Editing a nanobody against a nucleotidyltransferase domain

A phenylalanine on one of the target's helices lies amid the starting nanobody's footprint, touched by framework and CDR residues alike. The target is a nucleotidyltransferase domain-containing protein from Oscillospiraceae. All structures and outcomes here are computed, not measured.

Target sequence: MKELDFIRDQIVRIADPTRIYLFGSYARGTQRPESDFDICIVARTENKRRLLTELYFLVEAEHPIDFLLYTPEEWEACLADELSFASQLSREGVLLYG

Starting nanobody: QVQLQESGGGLVQAGGSLRLSCAASGSGYTIIVTGWYRQAPGKQRELVAAIFRGGGTDYANSVKGRFTISRDNAANTVYLQMNSLKPEDTAVYYCNVEAFDADGTGLFYWGQGTQVTVSS

Structure prediction before any mutation:
């Protein structure tokens, strides 16, 4: 999907992530016309609030985007619990980058 | 450490509504995701809804349009508003948080569960 490639490339430039996933209704194919993109980003940062603010400000898309941000350390810790949201995301999400 | 207090379950007739609450207490943590999960007898525990630190939400297909997850930051409480309840929604509902302290140590807590029973 060309829009997702454009979104991915912008996130890579802004956040230098280790991984990007699409999740939620778009990943499951159950989206409605008003649905936001749900994008999970794994990226190293010393200030998650600032990085999220930059992502919301700078990333251009035709649909609104909800960002979920983990550091690599947080991501790996969450994956240790098979029932965590991150673990479900890693199994069911669409890997866009990494 | 994070401590969770769940409430709001009970018995309701089909078509009715319930509101579940998950109050988190403690300090020194950042919660990234709060999720509601449910487990019916003989079935695996499944995600029902989640709310992210940034405000985004995700819902299971079976509840989308009927359930709404929300957060009251002043009360440090996450709610699951359940409307148009069906007998198939009968389950024990669990709250779970993904939280981290300043050192990045993961703190994963599950509530004890609250029973929701929807009668026909």
């Amino acid at each position: 999907m060309k829009e997702l490639d454009f979104i991915r490339d912008q996130i890579v430039r802004i956040a230098d992530p280790t991984r990007i996933y699409l999740f939620g209704s778009y990943a499951r194919g159950t989206q409605r016309p008003e649905s936001d993109f749900d994008i999970c980003i794994v990226a190293r940062t010393e200030n998650k609030r600032r990085l999220l603010t930059e992502l919301y400000f700078l990333v251009e898309a035709e649909h609104p985007i909800d960002f979920l941000l983990y550091t690599p350390e947080e991501w790996e810790a969450c994956l240790a619990d098979e029932l965590s949201f991150a673990s479900q995301l890693s199994r069911e999400g669409v890997l866009l980058y990494g | 450490q994070v401590q969770l207090q769940e409430s709001g379950g009970g018995l309701v007739q089909a078509g009715g509504s319930l509101r579940l609450s998950c109050a988190a207490s403690g300090s020194g943590y950042t919660i990234i995701v709060t999720g509601w999960y449910r487990q019916a007898p003989g079935k695996q525990r499944e995600l029902v809804a989640a709310i992210f630190r940034g405000g985004g939400t995700d819902y299971a297909n079976s509840v989308k349009g009927r359930f709404t997850i929300s957060r009251d930051n002043a009360a440090n409480t996450v709610y699951l508003q359940m409307n148009s309840l069906k007998p198939e929604d009968t389950a024990v509902y669990y709250c779970n948080v993904e939280a981290f302290d300043a050192d990045g140590t993961g703190l994963f807590y599950w509530g004890q569960g609250t029973q929701v029973t929807v009668s026909s």

Numbering runs sequentially along each chain, not by an antibody scheme, and that phenylalanine is target F85. Each trial makes one edit to the working design, the best nanobody so far.

Trial 1. Q: Were the binder to carry D58E, how would it fare against the starting design? A: Likely far worse. In CDR2, D58 forms a salt bridge with target R28 while lying near the like-charged target D38. Glutamate keeps the charge but is longer, and the variant finds no reliable placement. The spacing of this acid may matter.

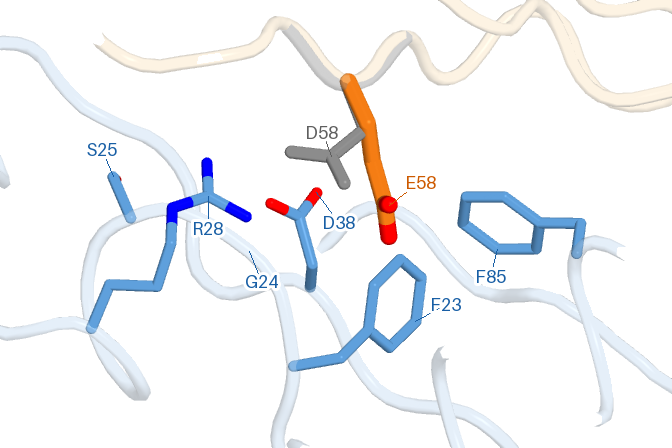
D58E laid onto the earlier design's pose near target R28 and D38, with the old side chain gray, the new one orange and target residues blue. Dashes in these pictures mark polar contacts in a single prediction; the text goes by what most predictions agree on, which may be fewer bonds.

Trial 2. Q: Does the I32R variant hold onto the target as well as before? A: No, it is predicted to hold less well. I32 in CDR1 rests against target Y70 and E74. Arginine could in principle pair with that glutamate, but no dependable binding mode emerges. A long, charged chain probably replaces isoleucine's compact packing poorly.

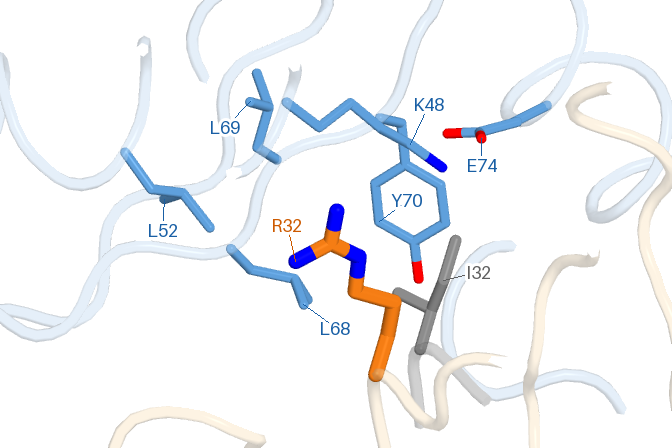
I32R beside target Y70 and E74.

Trial 3. Q: After D58P, does predicted binding go down? A: Yes, sharply. Proline removes the charge that pairs with target R28 and constrains the backbone beside binder Y59, whose main chain hydrogen-bonds to the same arginine. The modelled complex is too uncertain to show which matters more.

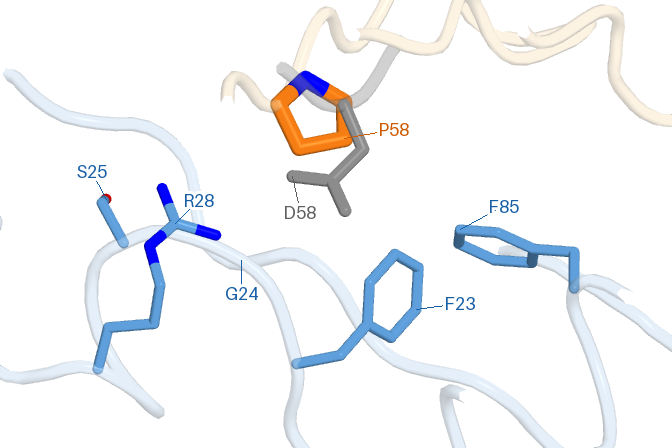
D58P near target S25 and R28.

Trial 4. Q: How would a binder carrying R53S compare with the working design? A: Likely better. R53 in CDR2 puts a positive charge close to target K48 and R49. Serine is small and neutral and makes no lasting contact, so the gain probably comes from relieving repulsion. R53S joins the working design.

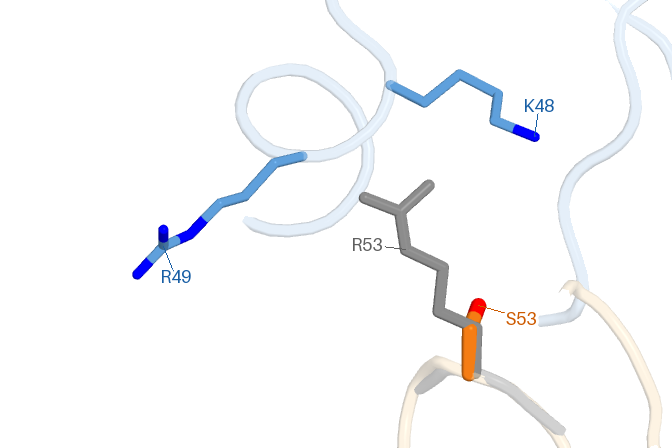
R53S near target K48 and R49.

Trial 5. Q: With F108V, does the nanobody keep its hold? A: Yes, and the predicted hold improves. F108 in CDR3 lies against target A77 and C78. Valine keeps C78 and trades A77 for target D81 and S84, while framework W110 gains a hydrogen bond to D81. The smaller hydrophobic group may let this edge settle more snugly. F108V is carried forward.

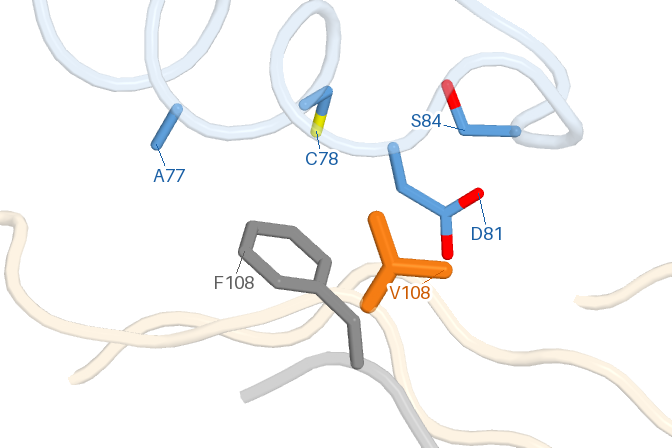
F108V among target A77, C78, D81 and S84.

Trial 6. Q: When D58E is added to the design carrying R53S+F108V, does predicted binding fall? A: Yes, it falls. This time glutamate keeps both the salt bridge to target R28 and the unfavorable closeness to target D38, while framework L47 loses touch with target Q88. The right charge is apparently not enough, and the extra length may shift the fit.

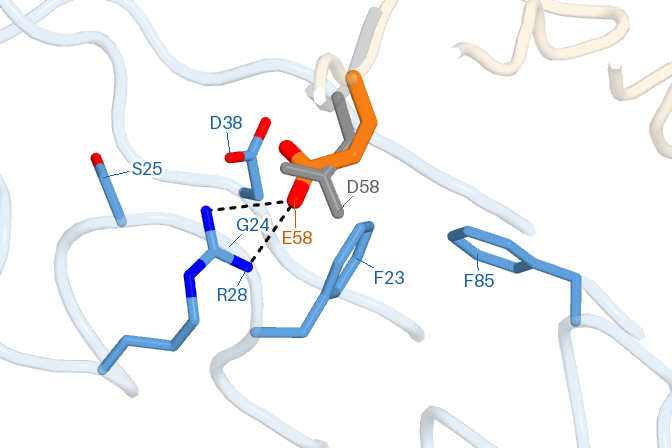
D58E with target R28, D38 and F85.

Trial 7. Q: Were the binder to carry V33M, how would it fare? A: Likely far worse than the working design. V33 in CDR1 nestles against target L68 and F85. Methionine retains only F85, and binder L47 again leaves target Q88. Both side chains are hydrophobic, so the problem is probably shape, with the longer one crowding a tight space.

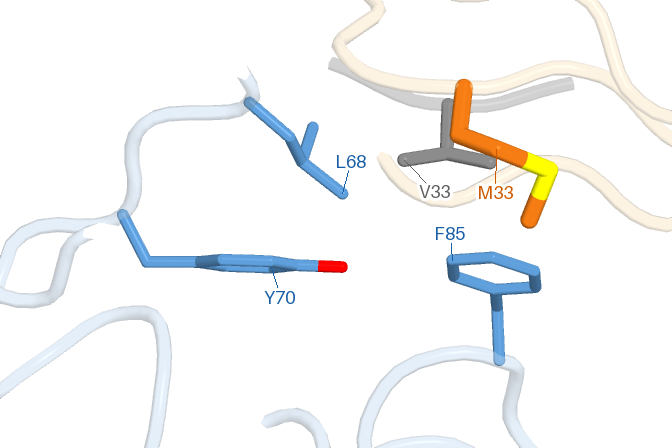
V33M near target L68, Y70 and F85.

Trial 8. Q: Does the E98H variant hold on as well as the working design? A: No, its predicted hold is much weaker. E98 in CDR3 hydrogen-bonds to target Y70 and to the backbone of target F85 and A86, and packs against target C78 and F85. With histidine, no trustworthy complex forms. Its ring probably cannot copy the way a carboxylate accepts hydrogen bonds through both oxygens.

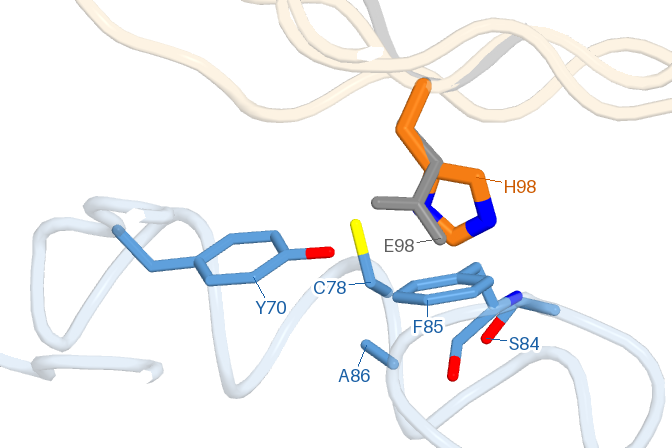
E98H laid onto the earlier design's pose, near target Y70, F85 and A86.

Trial 9. Q: Does E98W lower predicted binding? A: Yes, greatly. Tryptophan offers a broad surface for packing against target C78 and F85, but cannot accept hydrogen bonds as glutamate does. The nanobody's position becomes uncertain, which suggests that added bulk cannot replace those bonds.

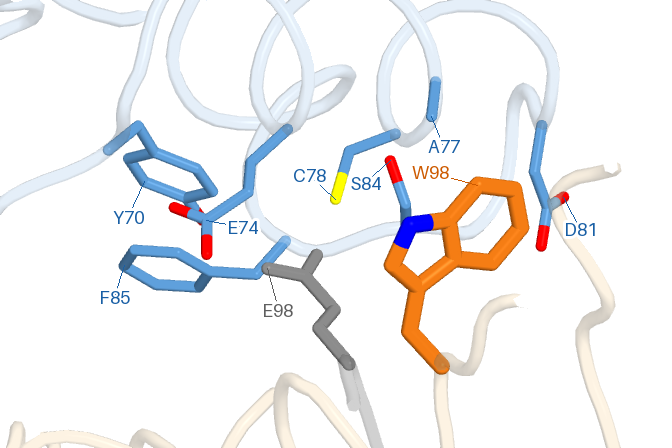
E98W among target Y70, C78, S84 and F85.

Trial 10. Q: How would G56S fare relative to the working design? A: Likely far worse. G56 in CDR2 only grazes target D66. Serine packs against it, but binder I32 loses its contact with target Y70. These changes hardly explain so large a drop; the loop may need glycine's backbone freedom.

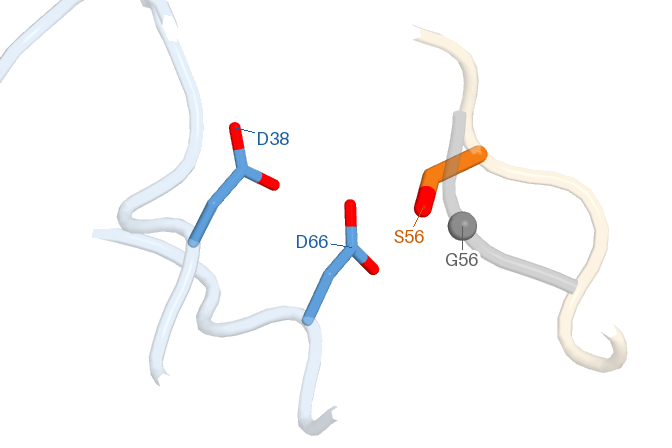
G56S near target D38 and D66.

Trial 11. Q: Is the target held as firmly with E98T? A: No, far less firmly in the prediction, and with no settled placement. Threonine is polar, but short and neutral. It probably cannot span target Y70 and the backbone of target F85 and A86 as glutamate does.

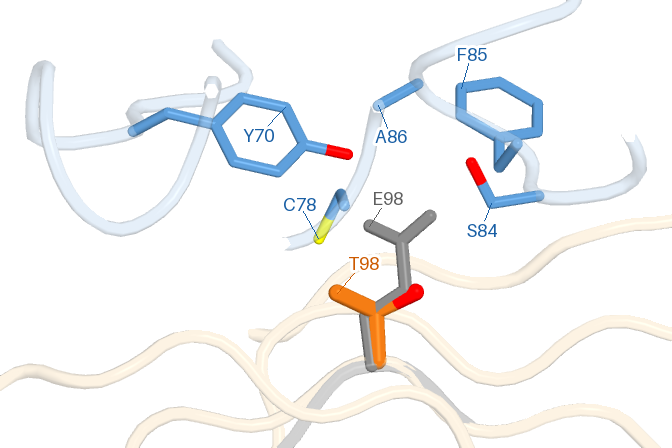
E98T laid onto the earlier design's pose, near target Y70, S84 and F85.

Trial 12. Q: After E98M, does expected binding drop? A: Yes, steeply, again without a credible complex. Methionine has roughly glutamate's reach but lacks its oxygens. Together with histidine, tryptophan and threonine, it points to the carboxylate as the feature this site needs.

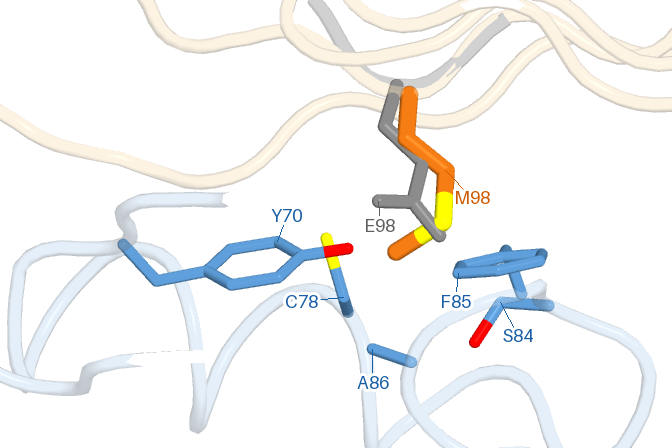
E98M laid onto the earlier design's pose, near target C78, F85 and A86.

Trial 13. Q: Were the binder to carry F100K, how would it compare? A: Likely far worse. In the working design, F100 of CDR3 leans on target E74. Lysine looks like a natural partner for that acid, yet the variant has no well-defined position. Its length, or repulsion from nearby target K48, might be responsible.

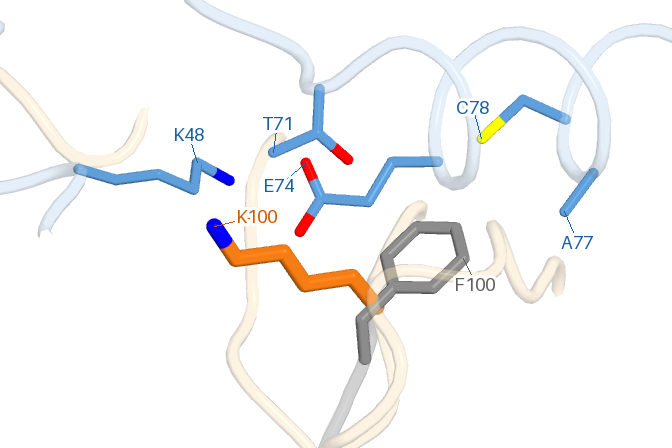
F100K laid onto the earlier design's pose, near target K48 and E74.

Trial 14. Q: Does the I32A variant keep the working design's hold? A: No, it is predicted to hold less well. Alanine gives up isoleucine's packing on target Y70 and E74, although binder F100 now reaches Y70. Since arginine also loses here, a medium-sized hydrophobic side chain seems to suit this spot.

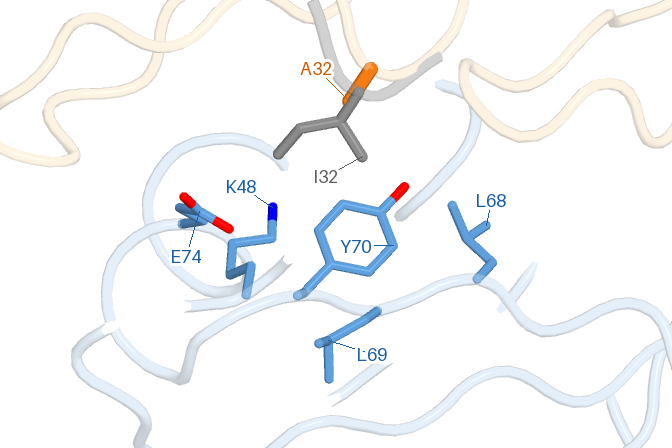
I32A near target L68, Y70 and E74.

Trial 15. Q: Does F100T reduce predicted binding? A: No, it raises it. Threonine keeps phenylalanine's packing on target E74 and adds a hydrogen bond to it. Binder V33 loses target L68 and binder L47 loses target Q88, so neither contact appears essential. A short, neutral hydrogen-bond donor seems to suit E74 better than a ring or a lysine. F100T enters the working design.

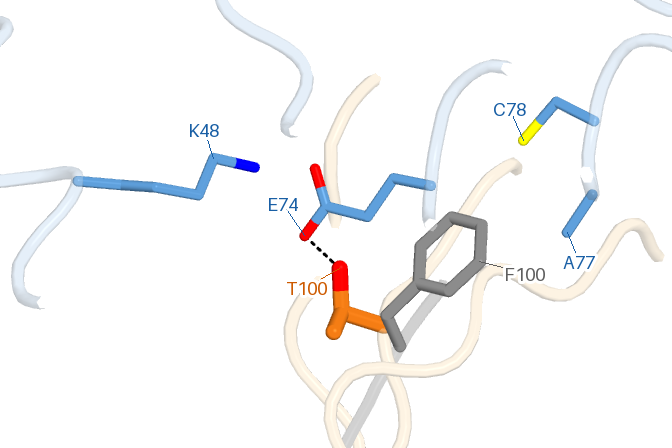
F100T beside target E74, A77 and C78.

Trial 16. Q: How would the binder fare with G104A? A: Likely on par with the working design. G104 in CDR3 only brushes target E73 and E74, and alanine does the same. The added methyl group appears to have little to engage, and the edit is not kept.

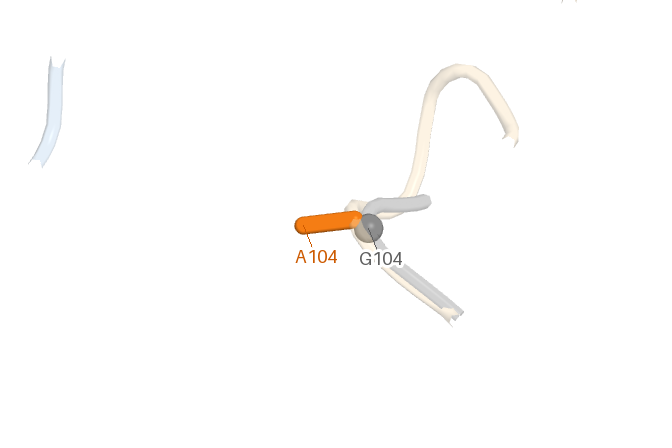
G104A, with no target residue close enough to be drawn.

Trial 17. Q: Does the G54P variant hold on as well as before? A: Yes, and it is predicted to do better. G54 in CDR2 skims target Y56, and proline makes no persistent contact. Nearby binder F52, however, leaves target F85 and gains target D38 and D66, while binder L47 regains target Q88. Proline may stiffen the loop in a favorable shape. G54P is kept.

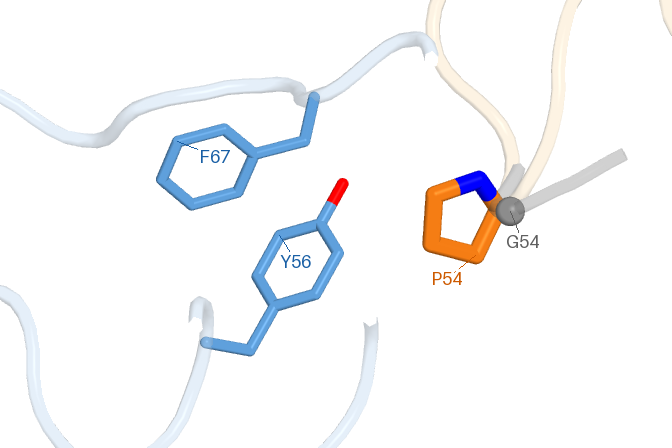
G54P near target Y56 and F67.

The best design overall carries R53S+G54P+F100T+F108V. It is predicted to bind far better than the start, with a confidently modelled interface.

Final nanobody: QVQLQESGGGLVQAGGSLRLSCAASGSGYTIIVTGWYRQAPGKQRELVAAIFSPGGTDYANSVKGRFTISRDNAANTVYLQMNSLKPEDTAVYYCNVEATDADGTGLVYWGQGTQVTVSS

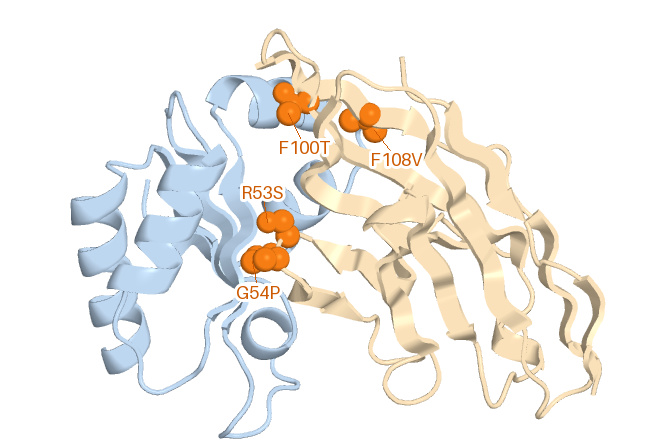
The whole final complex, with the target pale blue, the binder pale orange and the side chains that differ from the start as orange spheres.

The predictions favor a binder that surrounds target F85 with hydrophobic side chains, here V33, L47 and A50, and hydrogen-bonds to the target backbone there. Binder E98 is central: in the final design it bonds to target Y70 and S84 and to the backbone of F85 and A86, while binder Y37 also bonds to the F85 backbone. Binder F52, never edited, covers target F23, D38 and D66 through L68.

Around this core, the predictions favor aspartate at binder position 58 for target R28, isoleucine at 32 for target Y70 and E74, a short hydrogen-bond donor at 100 for E74, and a compact hydrophobe at 108 for target C78, D81 and S84. In CDR2 they prefer proline at 54, glycine at 56 and a small neutral residue at 53. They disfavor removing the carboxylate at 98, lengthening the side chain at 33 or 58, placing long basic residues at 32 or 100, and bringing positive charge near target K48 and R49.